The target is a bacterial DUF7336 domain-containing protein, possibly just one domain of it.

Target sequence: MNTVFLLHHVHEFDDGHEDVKLIGVFSTEAFARAAQQKVADLPGFRERPAGFSIDEHQVDDHIGWLEGYVTIQQVGE

Starting antibody Fv, numbered sequentially along each chain: VH: QVQLVESGGGLVKPGGSLRLSCAASGFTFSYYYMTWIRQAPGQGLEWVSYIGPTGGYTYYADSVKGRFTISRDNAKNSLFLQMNSLRVEDTAVYYCARFDPIDGKMVWGQGTTVTVSS VL: DIQMTQSPSSLSASVGDRVTITCRASQSIRRYLNWYQQKPGKAPKLLIYAASKLDSGVPSRFSGSGSGTDFTLTISSLQPEDFATYYCQQLWEARSWTFGQGTRLEIK

Here is the predicted structure of the unmutated complex.
């Protein structure tokens, strides 16, 4: 079984930028919840209590960017 | 099954004190933010206070700051609201609610009534 | 504190009508908004979380939309059990989780 749970916190600021933190990678959702509980009242995290997420991922399942990418340069405005 | 049961409401004179309790069951209490929300007769919902999962940080509405104290006992799955210096405008149904920081959902208890009257 | 203003304050409608209730925040709250339904003598019930996600067991005639400052709750075909008071709540500001003043939906 190759499933992991990623715990992130997103701190969205009033000016629209985001600070995204990967808090940890866990073998179970319960371990991710325990980690969320451990950090929730710490500075920064407590300012955005709704910023937590737990996402399930299959290990070795996905390869992104299979088409490559193109950087689009902006000319002036 | 998730349950939140409030108790401790009653009739009290202005200047008096009451302590509300909320017994939680059916979930891991320590994972969740807990909050008190009140509703005066015929009025809308007013947020009162919340407390973080460890009990280490608390927030209060300006209308109750300095008079009300939220606390929790994670070993007993219990949330508390100590209400001091009560005023007539504190008359309301007080709801205990659970906020899940992961999905943003709120689950409510059924409320307990506080009446502050001379 | 972030002020939440609902519109209208009350509304009369008939069964089968499409009903729209709006909620405006005094500053951007992104999608950190819940909608609740409350019937007399009952605790509020969650309908919509994260602005647009339906809580489990809530009928699909309810929908939420919007982000930033302007949010909408829509009931696509009003049913008799939908006559209630509706509240929005912001969960953006950690120091206050303020509610809108409510919208009372009544039978015409």
């Amino acid at each position: 079984m190759n499933t992991v749970f990623l715990l992130h916190h997103v701190h969205e600021f009033d000016d629209g930028h985001e600070d995204v933190k990967l808090i940890g990678v866990f073998s179970t959702e319960a371990f991710a919840r325990a980690a969320q509980q451990k950090v929730a009242d710490l500075p920064g995290f407590r300012e955005r209590p709704a910023g937590f997420s737990i996402d399930e991922h299959q290990v070795d399942d996905h390869i992104g960017w299979l088409e490559g990418y193109v950087t689009i340069q902006q000319v002036g405005e | 099954q998730v349950q939140l049961v409030e108790s401790g409401g009653g009739l009290v004179k202005p200047g008096g004190s009451l302590r509300l309790s909320c017994a939680a069951s059916g979930f891991t209490f320590s994972y969740y933010y807990m909050t008190w929300i009140r509703q005066a007769p015929g009025q809308g919902l007013e947020w009162v206070s919340y407390i973080g999962p460890t009990g280490g940080y608390t927030y209060y509405a300006d209308s109750v700051k300095g008079r009300f104290t939220i606390s929790r006992d994670n070993a007993k799955n219990s949330l508390f609201l100590q209400m001091n210096s009560l005023r007539v405008e504190d008359t309301a149904v007080y709801y205990c609610a659970r906020f899940d920081p992961i999905d943003g959902k709120m689950v409510w208890g059924q409320g307990t009534t506080v009446t502050v009257s001379s | 504190d972030i002020q939440m203003t609902q519109s209208p304050s009350s509304l009369s409608a008939s069964v089968g009508d499409r009903v729209t209730i709006t909620c405006r925040a005094s500053q951007s709250i992104r999608r950190y908004l819940n909608w609740y339904q409350q019937k007399p003598g009952k605790a509020p019930k969650l309908l919509i979380y994260a602005a647009s996600k339906l809580d489990s067991g809530v009928p699909s005639r309810f929908s939420g939309s919007g982000s930033g400052t302007d949010f909408t709750l829509t009931i696509s075909s009003l049913q008799p059990e939908d006559f209630a008071t509706y509240y929005c709540q912001q969960l953006w500001e950690a120091r206050s989780w303020t509610f809108g003043q409510g919208t009372r939906l009544e039978i015409k």

All structures and binding effects described here come from computation and have not been measured.

## Step 1

Q: What happens with heavy-chain Tyr32 to Phe, Gly52 to Glu and Pro53 to Ile?

A: The design is predicted to bind far worse than the start, and no reliable pose emerges. In CDR-H2, Pro53 originally rests on target Ala40 and Gly52 grazes target Asp41, while Tyr32 only brushes target Arg33. A glutamate beside Asp41 could bring crowding and repulsion, though no mutation is tested alone.

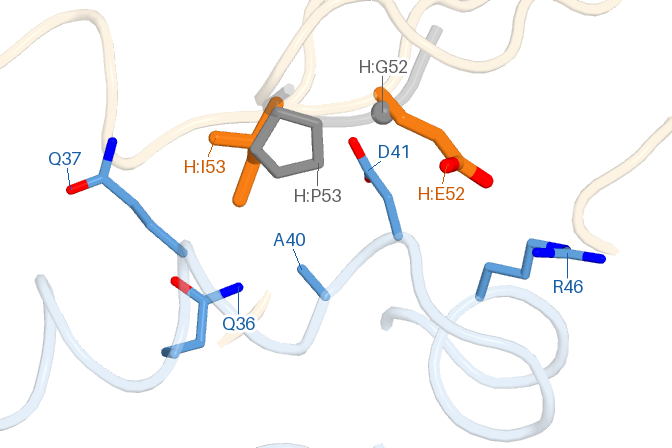
Heavy-chain Pro53 to Ile and Gly52 to Glu, with old side chains in gray, new ones in orange, and target residues including Ala40 and Asp41 in blue. Throughout, dashed lines are the polar contacts of just the one model drawn; the text counts only contacts that most of the models share.

## Step 2

Q: How do heavy-chain Tyr31 to Asp, Tyr32 to Glu and Asp100 to Thr fare?

A: They are computed to be strongly unfavorable, leaving the pose uncertain. Tyr31 in CDR-H1 had covered target Arg33 and Ala34, and Asp100 in CDR-H3 had formed a salt bridge with that arginine. The new acids apparently cannot replace this arrangement.

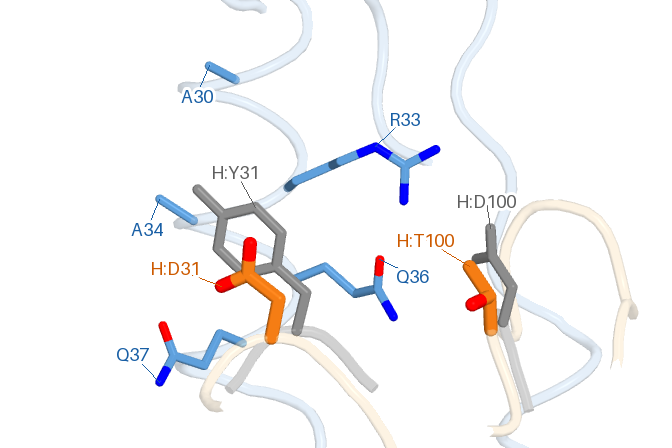
Heavy-chain Tyr31 to Asp and Asp100 to Thr near target Arg33, Ala34 and Gln36.

## Step 3

Q: What about heavy-chain Gly52 to Asn with light-chain Trp92 to His?

A: The pair is predicted to weaken binding greatly, again without a trustworthy pose. Trp92 in CDR-L3 had lain against target Glu12, Phe13 and Arg48. Histidine offers less nonpolar surface, and asparagine may crowd CDR-H2; either could be responsible.

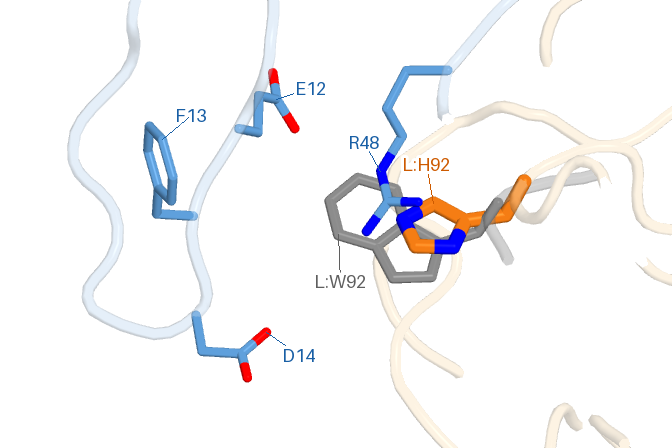
Light-chain Trp92 to His near target Glu12, Phe13 and Arg48.

## Step 4

Q: What follows from heavy-chain Thr54 to Asn and Ile102 to Gln?

A: The design is predicted to bind worse. Asn54 reaches the backbone of target Gln37 but loses threonine's hydrogen bonding to target Asp41. In CDR-H3, Gln102 bonds to target Gln36 and the Ile54 backbone, yet gives up isoleucine's packing on target Arg33 and Phe52. The new polar contacts seem a poor trade.

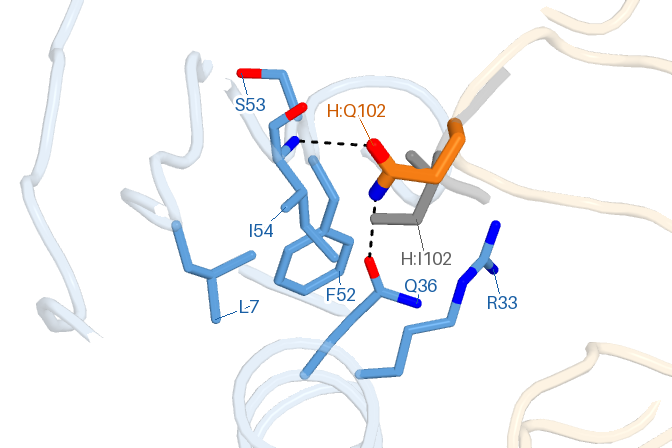
Heavy-chain Ile102 to Gln among target Arg33, Gln36, Phe52 and Ile54.

## Step 5

Q: What is the effect of light-chain Gln27 to Glu and Tyr32 to Trp, both in CDR-L1?

A: They are predicted to diminish binding. Trp32 keeps tyrosine's contact with target Ala50 but loses its hydrogen bond to target Glu12. Glu27 puts negative charge near target Asp14. Both plausibly hurt along this acidic stretch.

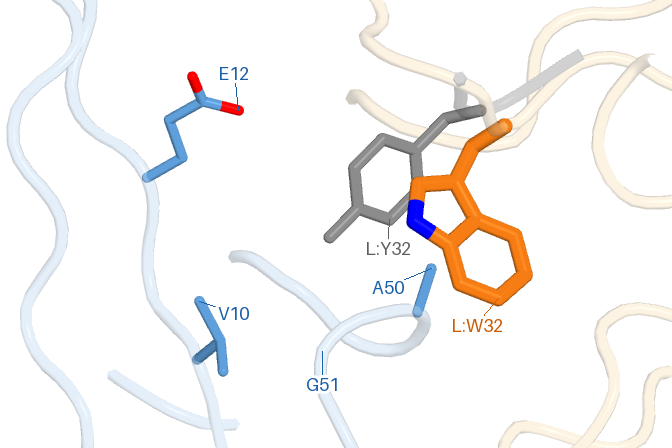
Light-chain Tyr32 to Trp near target Glu12 and Ala50.

## Step 6

Q: How does heavy-chain Gly55 to Ala fare with light-chain Arg30 to Tyr and Ala94 to Leu?

A: The combination is computed to be unfavorable. Ala55 gains a backbone hydrogen bond to target Asp41, but Tyr30 lacks arginine's bond to the target Phe13 backbone, and Leu94 no longer touches target Glu47. Light-chain Tyr32 also loses its bond to target Glu12. The start remains the best design so far.

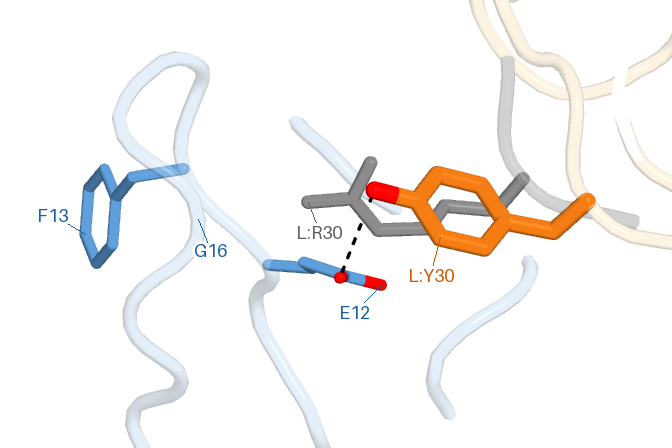
Light-chain Arg30 to Tyr beside target Glu12 and Phe13.

## Step 7

Q: What do heavy-chain Gly104 to Lys and light-chain Trp92 to Phe do?

A: Together they are predicted to strengthen binding, and both are carried forward. Gly104 in CDR-H3 had no lasting contact, whereas Lys104 lies against target Ala50 and hydrogen-bonds to the backbone of target Ala50 and Phe52. Phe92 keeps an aromatic ring on target Glu12 and Arg48, though it leaves Phe13. Lysine's reach may explain the gain, but its share is not isolated.

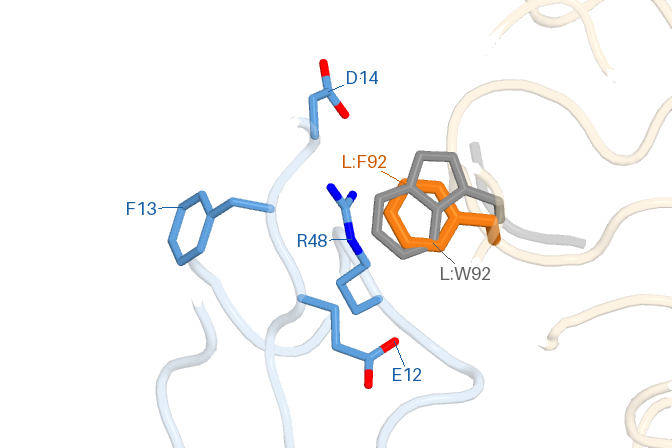
Light-chain Trp92 to Phe near target Glu12, Phe13 and Arg48.

## Step 8

Q: What comes of heavy-chain Asp103 to Thr with light-chain Tyr32 to His and Leu91 to Tyr?

A: This set is predicted to boost binding and joins the best design so far. His32 preserves the hydrogen bond to target Glu12 that tryptophan lost. Tyr91 settles against target Ala50, which leucine only skimmed, and Thr103 brushes target Arg33, where aspartate had no stable contact. Fuller packing around Ala50 may offset contacts lost by heavy-chain Tyr33 and Phe99.

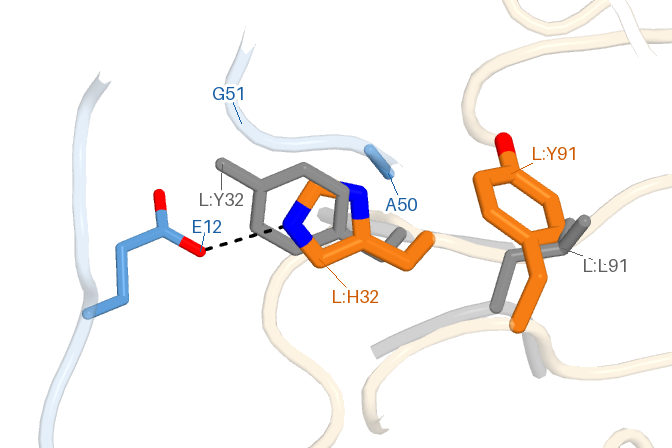
Light-chain Tyr32 to His and Leu91 to Tyr around target Glu12 and Ala50.

## Step 9

Q: How do heavy-chain Tyr33 to Ser, Gly52 to Thr and Tyr57 to Leu fare?

A: The design is predicted to bind much worse than the best design so far, with no dependable pose. Tyr33 had pressed on target Pro49, and Tyr57 on target Asp41 and Arg46. Removing these broad rings while enlarging position 52 probably undermines the fit.

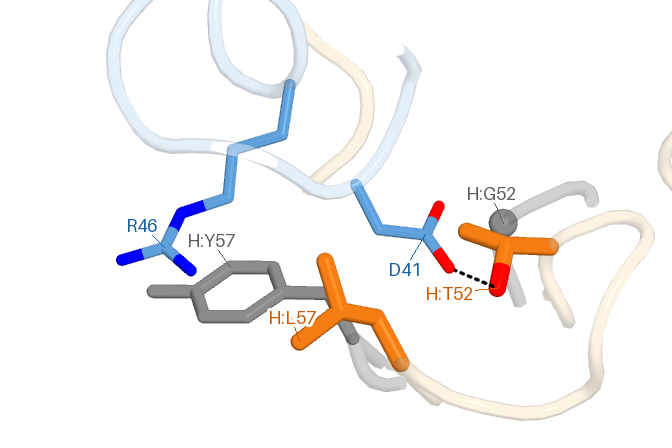
Heavy-chain Tyr57 to Leu and Gly52 to Thr near target Asp41 and Arg46.

## Step 10

Q: What happens with heavy-chain Ile102 to Leu and light-chain Phe92 to Arg?

A: They are computed to be highly unfavorable. Leu102 touches the same target residues as isoleucine. Arg92 forms salt bridges with target Glu12 and Asp14, but brings positive charge near target Arg48, where the ring had packed. Repulsion or a subtler misfit of leucine could outweigh the new bridges.

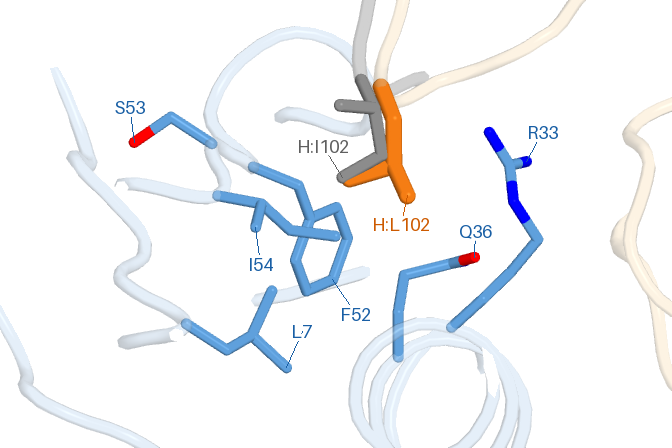
Heavy-chain Ile102 to Leu among target Arg33, Phe52, Ser53 and Ile54.

## Step 11

Q: What about heavy-chain Tyr33 to Gly and Lys104 to Tyr?

A: The pair is predicted to diminish binding sharply. Tyr104 retains lysine's contacts with target Ala50 and Phe52, while Gly33 loses touch with target Pro49. The missing ring is the likelier cause, although losing lysine's charge may matter too.

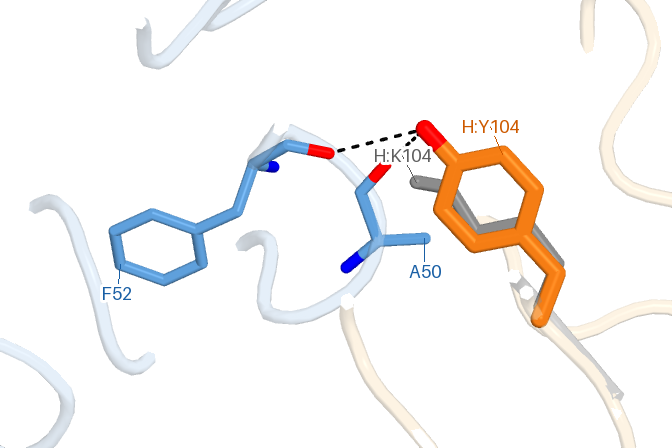
Heavy-chain Lys104 to Tyr beside target Ala50 and Phe52.

## Step 12

Q: What is the effect of heavy-chain Tyr50 to Thr and Gly52 to Val?

A: They are predicted to weaken binding. Thr50 loses tyrosine's light contact with target Arg46 and Pro49. Val52 still only grazes target Asp41, but neighboring Thr54 loses its backbone bond to that residue, suggesting that added bulk displaces CDR-H2.

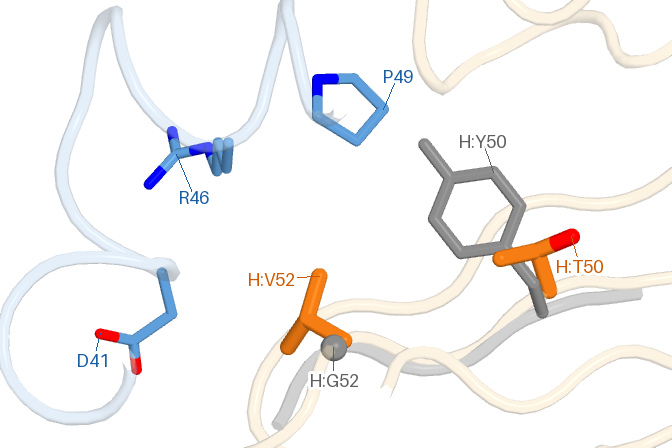
Heavy-chain Gly52 to Val and Tyr50 to Thr near target Asp41, Arg46 and Pro49.

## Step 13

Q: How do heavy-chain Ser30 to Asp and Pro101 to Leu fare with light-chain Ala94 to Thr?

A: The design is predicted to bind far worse. Asp30, like serine, hardly meets target Gln37. Leu101 adds contacts with target Pro49 and Phe52 but removes proline's rigidity. Thr94 trades alanine's packing and backbone bond with target Glu47 for a bond to the target Arg46 backbone. Light-chain Trp97 also leaves Pro49, so the loops may have shifted.

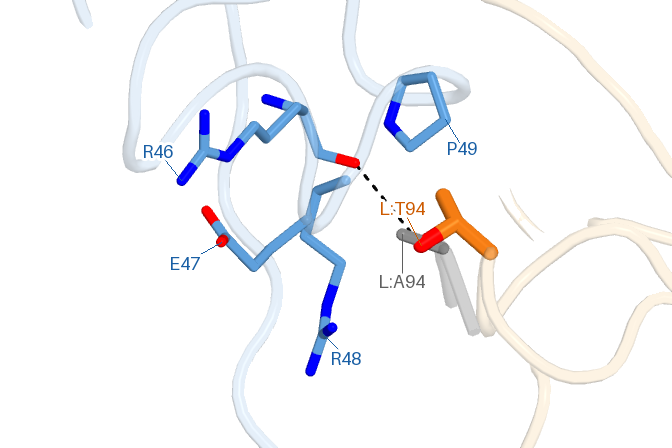
Light-chain Ala94 to Thr near target Arg46, Glu47 and Pro49.

## Step 14

Q: What follows from heavy-chain Ile102 to Asn and Lys104 to Leu?

A: They are computed to be very unfavorable. Asn102 hydrogen-bonds to target Arg33 and Gln36 but abandons isoleucine's packing on target Phe52 and Ser53. Leu104 still touches target Ala50, yet its side chain cannot make lysine's hydrogen bonds. Each position seems to lose the chemistry its site suits.

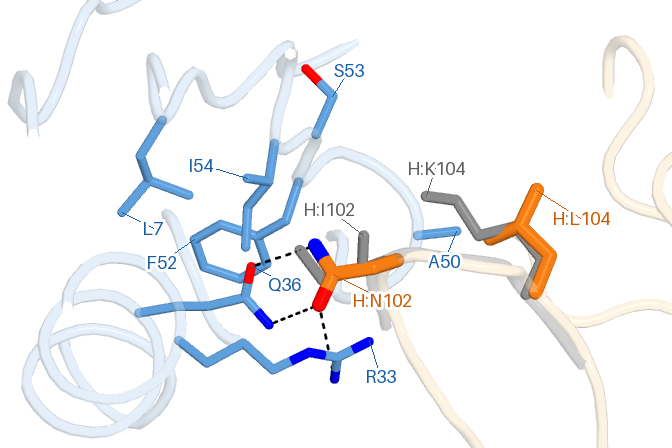
Heavy-chain Ile102 to Asn and Lys104 to Leu near target Arg33, Gln36, Ala50 and Phe52.

## Step 15

Q: What do heavy-chain Thr58 to Ser and light-chain Arg95 to Glu do?

A: The design is predicted to bind better, and both mutations are kept. Neither position makes lasting contact with the target, before or after. Heavy-chain Tyr57 gains a hydrogen bond to target Arg46, while light-chain Ala94 loses its backbone bond to target Glu47 and its contact with target Pro49. The contacts do not clearly explain the gain.

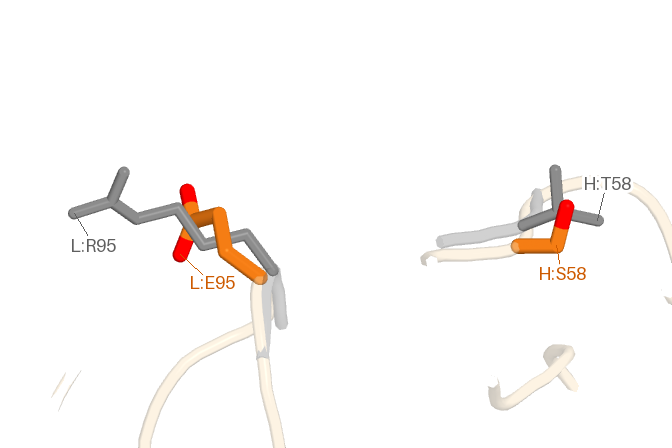
Heavy-chain Thr58 to Ser and light-chain Arg95 to Glu, with no target residue near enough to draw.

## What the predictions favor

The best design overall combines steps 7, 8 and 15. It has a confidently modelled interface and is predicted to bind far better than the start.

Final sequence: VH: QVQLVESGGGLVKPGGSLRLSCAASGFTFSYYYMTWIRQAPGQGLEWVSYIGPTGGYSYYADSVKGRFTISRDNAKNSLFLQMNSLRVEDTAVYYCARFDPITKKMVWGQGTTVTVSS VL: DIQMTQSPSSLSASVGDRVTITCRASQSIRRHLNWYQQKPGKAPKLLIYAASKLDSGVPSRFSGSGSGTDFTLTISSLQPEDFATYYCQQYFEAESWTFGQGTRLEIK

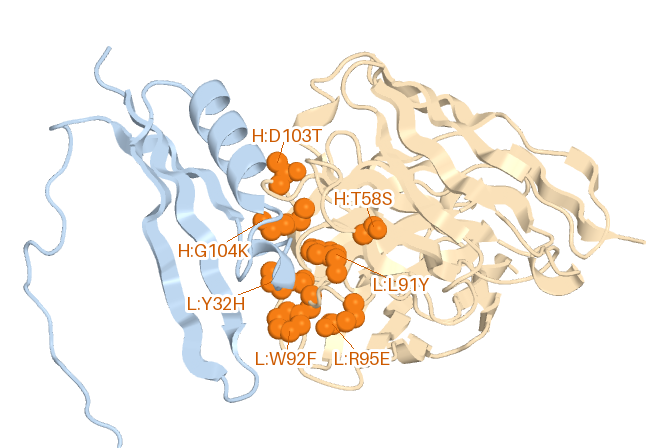
The final complex, with the target in pale blue, the binder in pale orange and side chains that differ from the start as orange spheres.

Because mutations came in groups, these preferences are inferences. On the target's helical side, the predictions favor heavy-chain Tyr31 and Asp100 at target Arg33, prolines at heavy-chain 53 and 101, and hydrogen bonding from heavy-chain Thr54 and Tyr57 to target Asp41 and Arg46. Heavy-chain 52 does best as glycine.

Around target Pro49 to Ile54, they favor nonpolar heavy-chain Ile102, a long hydrogen-bond donor such as heavy-chain Lys104, and rings at heavy-chain 33 and light-chain 91 and 97. Near target Glu12, they favor light-chain Arg30, a hydrogen-bonding His32 and an uncharged aromatic Phe92, with small Ala94 against target Glu47.

They disfavor like charges near target Asp14, Asp41 or Arg48, removing the interface's aromatic rings, and giving up close packing merely to add polar contacts.